Mutating an antibody Fv against a Zoogloea DUF3240 protein

The target is a DUF3240 domain-containing protein from Zoogloea: MSLESASVVLTLVMPVDVEDALVETLLEHPDLAPGFTSQPVEGHGQRVSFIGTAEHVRGRAAYCRVQLVVPRADADTLLALLRERFATSRMFFWMVPAIASGRLA

The starting Fv, numbered sequentially along each chain, is: VH: EVQLVQSGAEVKKPGESLKISCKGSGYTFTRYDIGWVRQMPGKGLEWMGDIIPAIDRPTYSEKFKVQVTISADKSISTAYLQWSSLKASDTAMYYCARFDFGYDGKLEGKYDYWGQGTLVTVSS VL: DIVMTQTPLSLSVTPGQPASISCRSSQSLESRYGKSYLHWYLQKPGQSPQLLIYKVSNRFSGVPDRFSGSGSGTDFTLKISRVEAEDVGVYYCSQYRARRFTFGQGTKVEIK

This is the structural model for those sequences.
Amino acid sequence: MSLESASVVLTLVMPVDVEDALVETLLEHPDLAPGFTSQPVEGHGQRVSFIGTAEHVRGRAAYCRVQLVVPRADADTLLALLRERFATSRMFFWMVPAIASGRLA
Amino acid sequence: EVQLVQSGAEVKKPGESLKISCKGSGYTFTRYDIGWVRQMPGKGLEWMGDIIPAIDRPTYSEKFKVQVTISADKSISTAYLQWSSLKASDTAMYYCARFDFGYDGKLEGKYDYWGQGTLVTVSS
Amino acid sequence: DIVMTQTPLSLSVTPGQPASISCRSSQSLESRYGKSYLHWYLQKPGQSPQLLIYKVSNRFSGVPDRFSGSGSGTDFTLKISRVEAEDVGVYYCSQYRARRFTFGQGTKVEIK
């Protein structure tokens, strides 16, 4: 569908008490985040690289994972905004290229 | 010590442009957002939008997003509300307020300190 | 949009008596983790609004103990245990959820 736009899957992981702040941030900027999904997850282990500094993850509270598919430029803009609001929170992200994306209808 | 000082009252005619200001002091300006709230004569409070000064990125309520422009100049700790063409229905008191989004990613979502208001009167 | 509805819209209180203001939202303000971003403001005559209560029940700095907030879901209450002359003005509830910051229509409190 949008092969020319270089869309990515942006994934964000955070402690559950950060979810409200993130969701409100995404809802404030629908031009960058027209849709996203969230799900509860559990963080495990120590020094888990994609969760960042994980010394306290073992036996710890639940995490939240949020995902959205957006053009790469919009993901970069979102990350700049998130760095302003979430610099001290234990939020972790990654993105991967989407081969294709679109609505089925 | 936190203060938001707004520019003075304005008397304008329909069709004129206007830019009013809100200067923050007593805190690190770029660590908080600035919101704008309208109060029409004898009416309640209406949220118009806000801005993230660190990256000059505004957010608007749907009602106001084509009527006004919100901007900021972080180098002088100032936010702005601007009209390109005023209407008589724009006569109102306009407040700026500091938005405490929250610290450490924990949402607060509140306006904790407010400016003194700028009265804008638009009449023929 | 979340609509915030206050009752009563006007309230006349004898000094020293209690007052109660209700705020109802058109949908639940409660997050998945039980937090509600419901705030109360007071606008005294001729003044800017000022924050009184944030996140349902927390008093902002300098707000007297006679002000308290409560509620959950869609129903919230601001109480003044003993109204004083300095408490006159318009009280607004507000919420910050669902893409919007919105205010209730206001409750004017007067001394009779």

Every structure and binding outcome here comes from prediction, not from measurement.

The first design mutates F to N at VH position 101, in CDR-H3, which is predicted to make binding much weaker. In the starting design, our current lead, VH F101 rests against A21, R85 and F86 of the target. With asparagine, the Fv cannot be placed reliably. A small polar amide is probably a poor substitute for a ring lying among a methyl group, an arginine side chain and another aromatic. The phenylalanine stays.

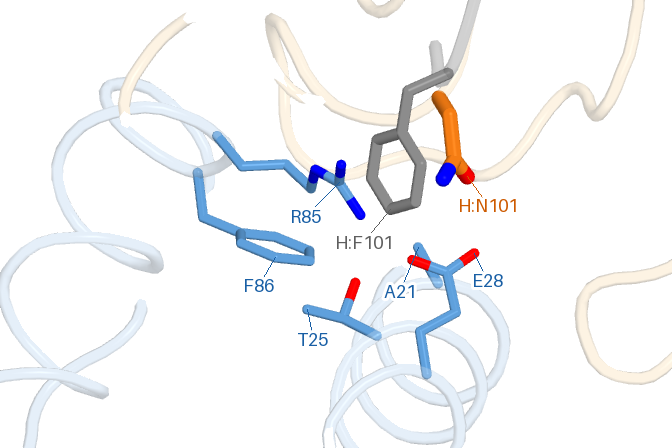
F to N at VH position 101, with the old side chain in gray, the new one in orange, and target A21, T25, E28, R85 and F86 in blue. Only one of the repeated predictions is pictured each time, with dashes for its possible hydrogen bonds; the discussion ignores those that don't recur across predictions.

For the variant with R to Y at VH position 57, in CDR-H2, the predicted strength of binding shrinks. The arginine forms a salt bridge with target D31, hydrogen bonds to H29 and lies against H29 and L32. The tyrosine design gives no dependable structure, but a neutral ring cannot pair with the charge on D31, which plausibly accounts for the decline.

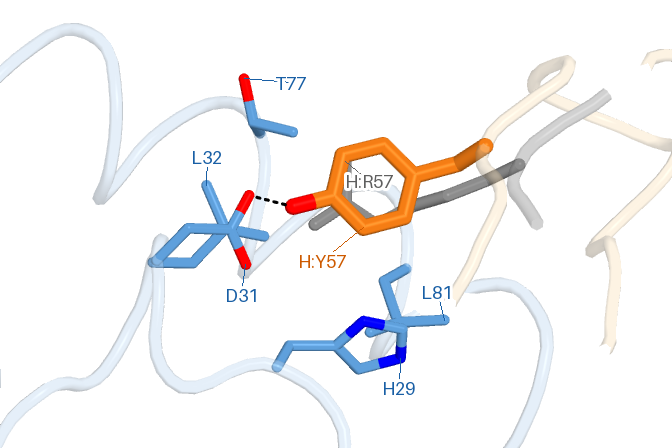
R to Y at VH position 57, beside target H29, D31, L32, T77 and L81.

Given F to M at VH position 101, binding is expected to be greatly diminished. The arrangement with the ring against target A21, R85 and F86 gives way to an uncertain one. Methionine is hydrophobic but flexible and has no flat face, so greasiness alone seems insufficient here.

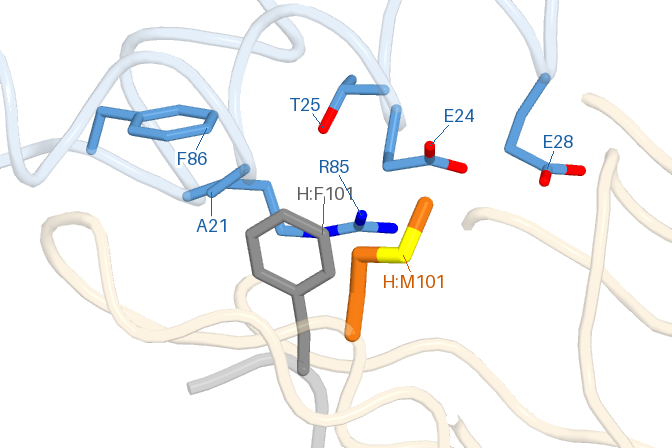
F to M at VH position 101, among target A21, E24, T25, E28, R85 and F86.

Incorporating I in place of F at VH position 101 sharply reduces predicted affinity. Again no convincing complex emerges. Isoleucine branches close to the backbone and presumably cannot spread across target A21, R85 and F86 as the ring does.

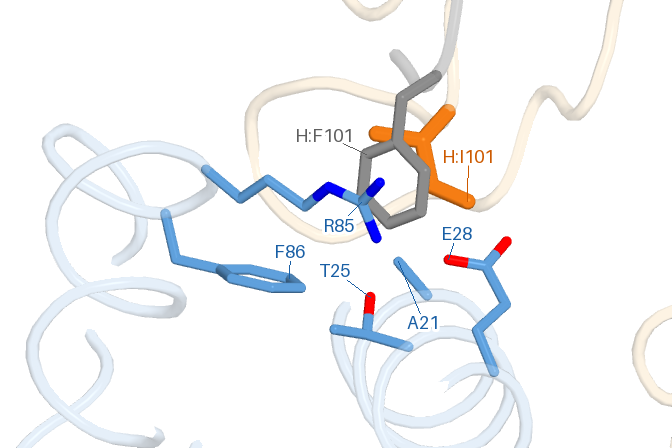
F to I at VH position 101, with target A21, T25, E28, R85 and F86.

If K is mutated to Y at VH position 106, in CDR-H3, the complex is predicted to form less readily. The lysine lies along target D17, a helical residue, and makes a salt bridge with it. Tyrosine leaves the docking unresolved. The likely cost is the loss of a positive charge facing an acidic stretch of the target, and the lysine is kept.

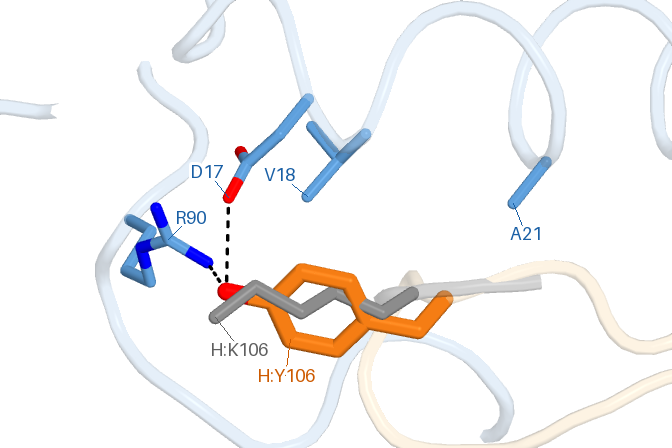
K to Y at VH position 106, near target D17, V18, A21 and R90.

Should T be changed to R at VH position 59, in CDR-H2, recognition of the target is expected to continue about unaltered. The threonine only grazes target E28 and H29, whereas the arginine reaches E28 for a salt bridge. VH I55 picks up target H29, and VH R57 moves its hydrogen bond from H29 to the backbone of E28. However, VH D33 loses its salt bridge with target R85 and ends up near the like charge of E28, while VH A54 leaves target E84. Gains and losses appear to cancel, and the mutation is not adopted.

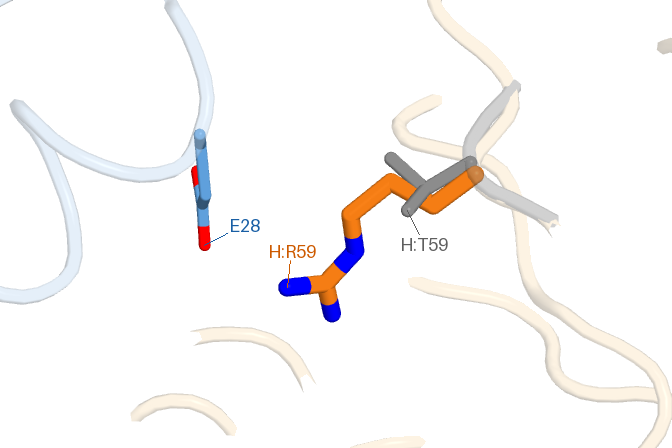
T to R at VH position 59 with target E28, the old binder superposed on the new pose.

Mutating F to V at VH position 101 should make binding weaker, according to the prediction. Valine is probably too short to cover target A21, R85 and F86, and it yields no trustworthy pose. The contacts do not explain why it suffers less than isoleucine or methionine.

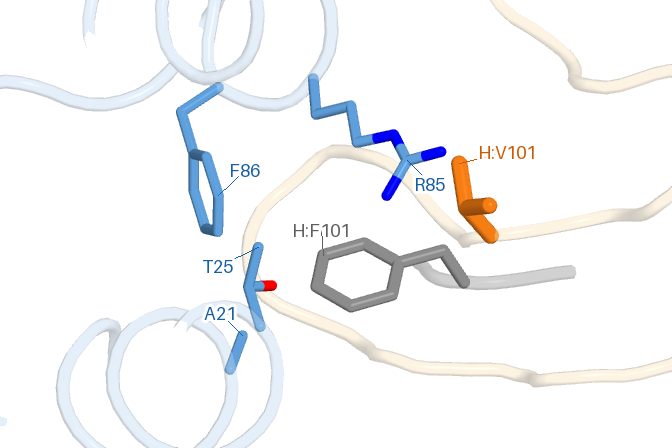
F to V at VH position 101, with target A21, T25, R85 and F86.

For the variant with R to K at VL position 32, in CDR-L1, the computed strength of binding persists at about the same level. The arginine hardly reaches target E19, while the lysine forms a salt bridge with it. The charge is the same either way, so closer pairing may add little. The starting design remains the current lead.

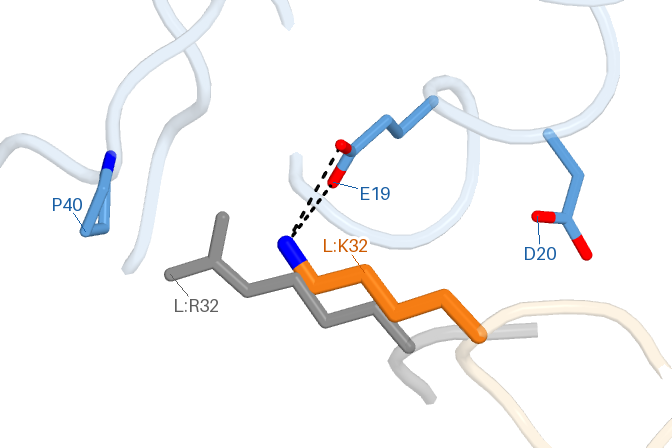
R to K at VL position 32, near target E19, D20 and P40.

Given T to Y at VH position 59, expected binding is essentially unaltered. Where threonine brushes target E28 and H29, tyrosine lies against H29 and D31 and hydrogen bonds to D31. The Fv shifts, so that VH T30 hydrogen bonds to target E84 and VH I55 meets target T77 and A80. In exchange, VH R57 lets go of target H29 and VH F101 of target A21. As with arginine here, the larger residue seems merely to trade contacts, and the threonine stays.

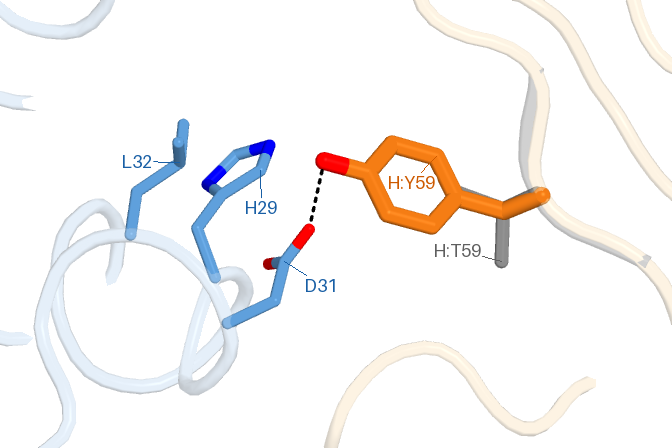
T to Y at VH position 59 with target H29, D31 and L32, the old binder superposed on the new pose.

Incorporating the mutation Y to R at VL position 37, in CDR-L1, boosts predicted affinity. The tyrosine hydrogen bonds to target D20; the arginine instead forms a salt bridge with E24, a helical turn further along. The pose shifts, bringing VH T30 against target E84 with a hydrogen bond and VH I55 onto target T77, while VH R57 loses target H29 and VH F101 loses target A21. The previous design shows much the same rearrangement without benefit, which suggests that the gain comes from setting a positive charge against this acidic helix. This design becomes the current lead.

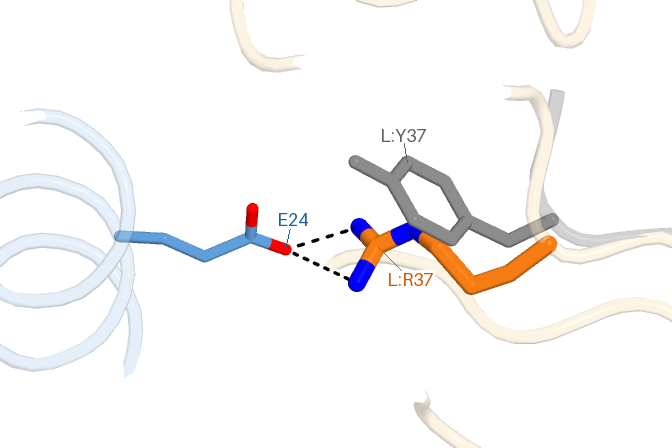
Y to R at VL position 37 with target E24, the old binder superposed on the new pose.

If the current lead has F mutated to W at VH position 101, its complex is predicted to form far more readily. In the shifted pose, the phenylalanine contacts target E24, T25, E28 and R85. Tryptophan keeps these, recovers A21 and hydrogen bonds to E28. Nearby, VH Y103 settles against target E84 and VH D104 gains a salt bridge with target R90, giving up its hydrogen bonding to T88, while VH L107 leaves target D20. The indole offers a broader flat face and an NH donor, which fits the poor showing of the non-aromatic replacements. The mutation joins VL R37 in the new current lead.

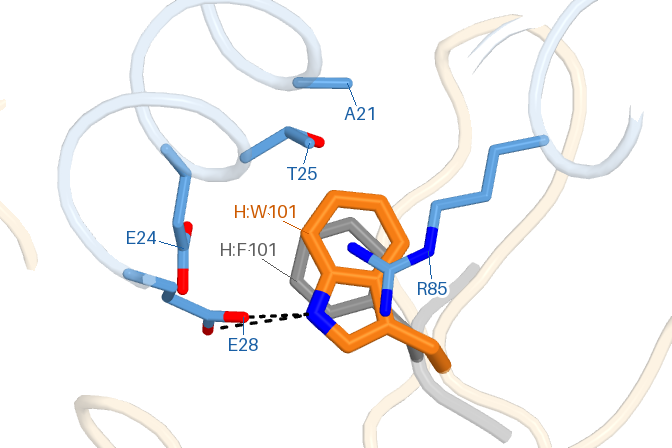
F to W at VH position 101, among target A21, E24, T25, E28 and R85.

Should D be changed to I at VH position 104, in CDR-H3, modelled recognition of the target deteriorates badly. The aspartate pairs with target R90 and hydrogen bonds to the backbone of A87, and its own backbone bonds to R90 and to the backbone of R85. With isoleucine there is no well-defined complex. It cannot make the side-chain polar interactions, and its branching may also disturb the main-chain ones. The aspartate is retained.

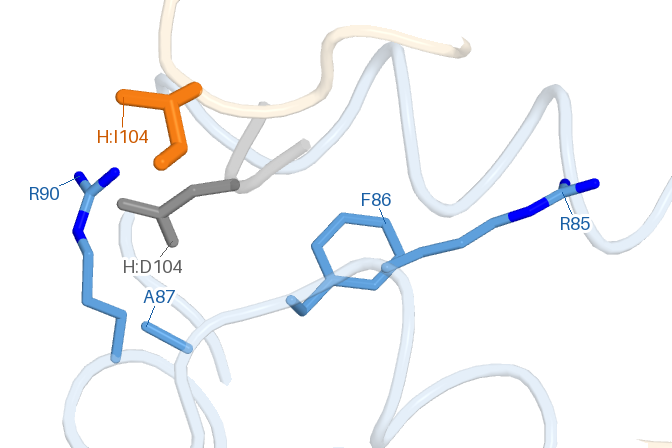
D to I at VH position 104 with target R85, F86, A87 and R90, the variant superposed on the earlier design's pose.

Adding the mutation R to I at VH position 57 is predicted to make binding weaker. In the current lead, the arginine bridges to target D31 and leans on L32; isoleucine only skims L32 and T77. Further off, VH D104 trades its salt bridge with target R90 for contacts with F86 and T88, and VH Y103 comes off target E84. Together with the tyrosine result, this suggests that the position needs a long, positive side chain to reach D31.

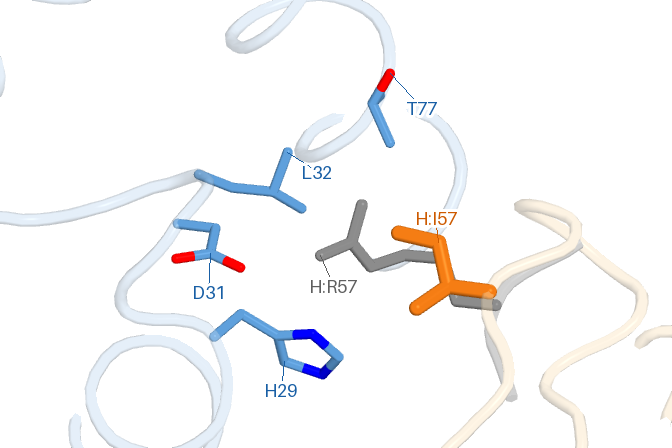
R to I at VH position 57, beside target H29, D31, L32 and T77.

For the variant with R to Y at VL position 99, in CDR-L3, the predicted strength of binding shrinks drastically. The arginine runs along target E28 and H29 and hydrogen bonds to H29, whereas the tyrosine design has no credible placement. Although the arginine makes no salt bridge, its flexibility and charge may suit this acidic neighbourhood better than a rigid ring does.

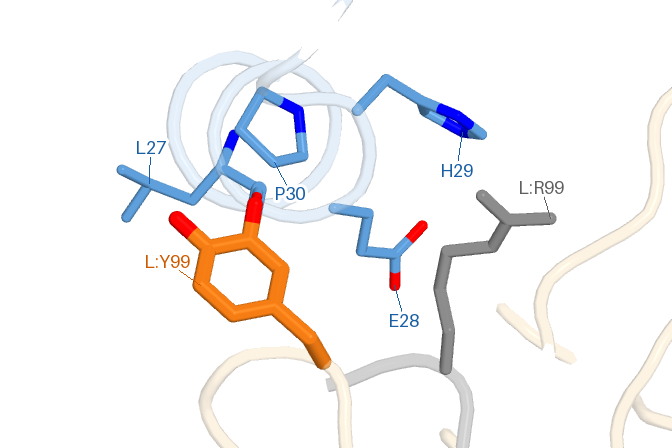
R to Y at VL position 99, with target L27, E28, H29 and P30.

Given G to A at VH position 105, in CDR-H3, expected binding is severely diminished. The glycine makes only glancing contact with target D17, V18, A21 and F86, and the alanine with D17 and A21, so the direct contacts explain little. The neighbours change more: VH Y103 loses target E84 and R85, and VH D104 its salt bridge with target R90, though VH L107 gains target E24. Glycine perhaps permits a loop conformation or a close approach that even a methyl group upsets.

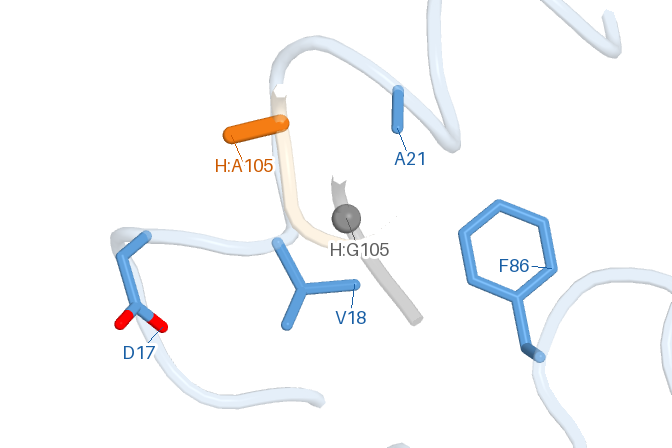
G to A at VH position 105, near target D17, V18, A21 and F86.

Incorporating the mutation W to E at VH position 101 greatly reduces computed affinity. The indole's packing against target A21, E24, T25, E28 and R85 disappears, and a carboxylate now sits near E28, where repulsion is likely. VH D104 loses its backbone bond with target R85, its hydrogen bond to A87 and its salt bridge with R90. New contacts from VH D104, VH L107 and VL R37 to target T88, E24 and E28, respectively, evidently do not compensate. The current lead stands.

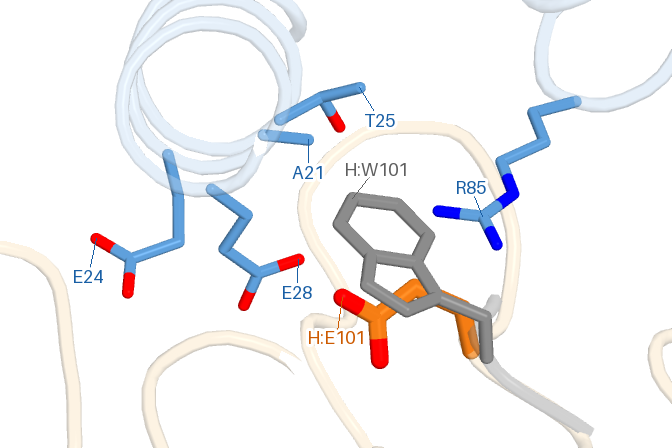
W to E at VH position 101, among target A21, E24, T25, E28 and R85.

The best design overall carries Y to R at VL position 37 and F to W at VH position 101. Its interface is confidently modelled, and it is predicted to bind far better than the starting Fv. Its sequence is: VH: EVQLVQSGAEVKKPGESLKISCKGSGYTFTRYDIGWVRQMPGKGLEWMGDIIPAIDRPTYSEKFKVQVTISADKSISTAYLQWSSLKASDTAMYYCARFDWGYDGKLEGKYDYWGQGTLVTVSS VL: DIVMTQTPLSLSVTPGQPASISCRSSQSLESRYGKSRLHWYLQKPGQSPQLLIYKVSNRFSGVPDRFSGSGSGTDFTLKISRVEAEDVGVYYCSQYRARRFTFGQGTKVEIK

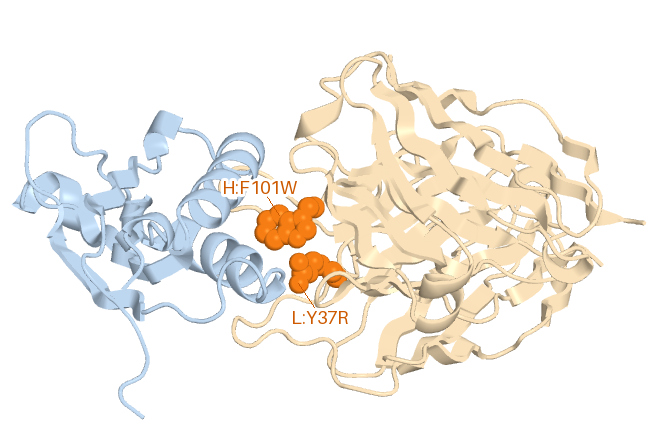
The whole final complex, with the target in pale blue, the binder in pale orange and the side chains that differ from the start as orange spheres.

Against this target, the predictions favor a large aromatic residue surrounded by complementary charges. VH position 101 does best with tryptophan, spanning target A21, E24, T25, E28 and R85 and hydrogen bonding to E28. The target's acidic residues call for positive partners, namely VL R37 for E24, VH R57 for D31 and, at least in the starting pose, VH K106 for D17, with VL R99 alongside E28 and H29. Its basic residues meet aspartates, VH D104 at R90 and VH D33 at R85, though the latter is untested by mutation. Also untested are VH T30, I55 and Y103, which cover the target from T77 to F86, and VH L107, VL Y33 and VL Y96 on the acidic helix.

The predictions argue against aliphatic, small polar or acidic residues at VH position 101, against replacing the tested charged contacts with tyrosine or isoleucine, and against adding even a methyl group at VH G105. VH position 59 and VL position 32 tolerate the mutations tried, but new contacts there bring no predicted gain in binding.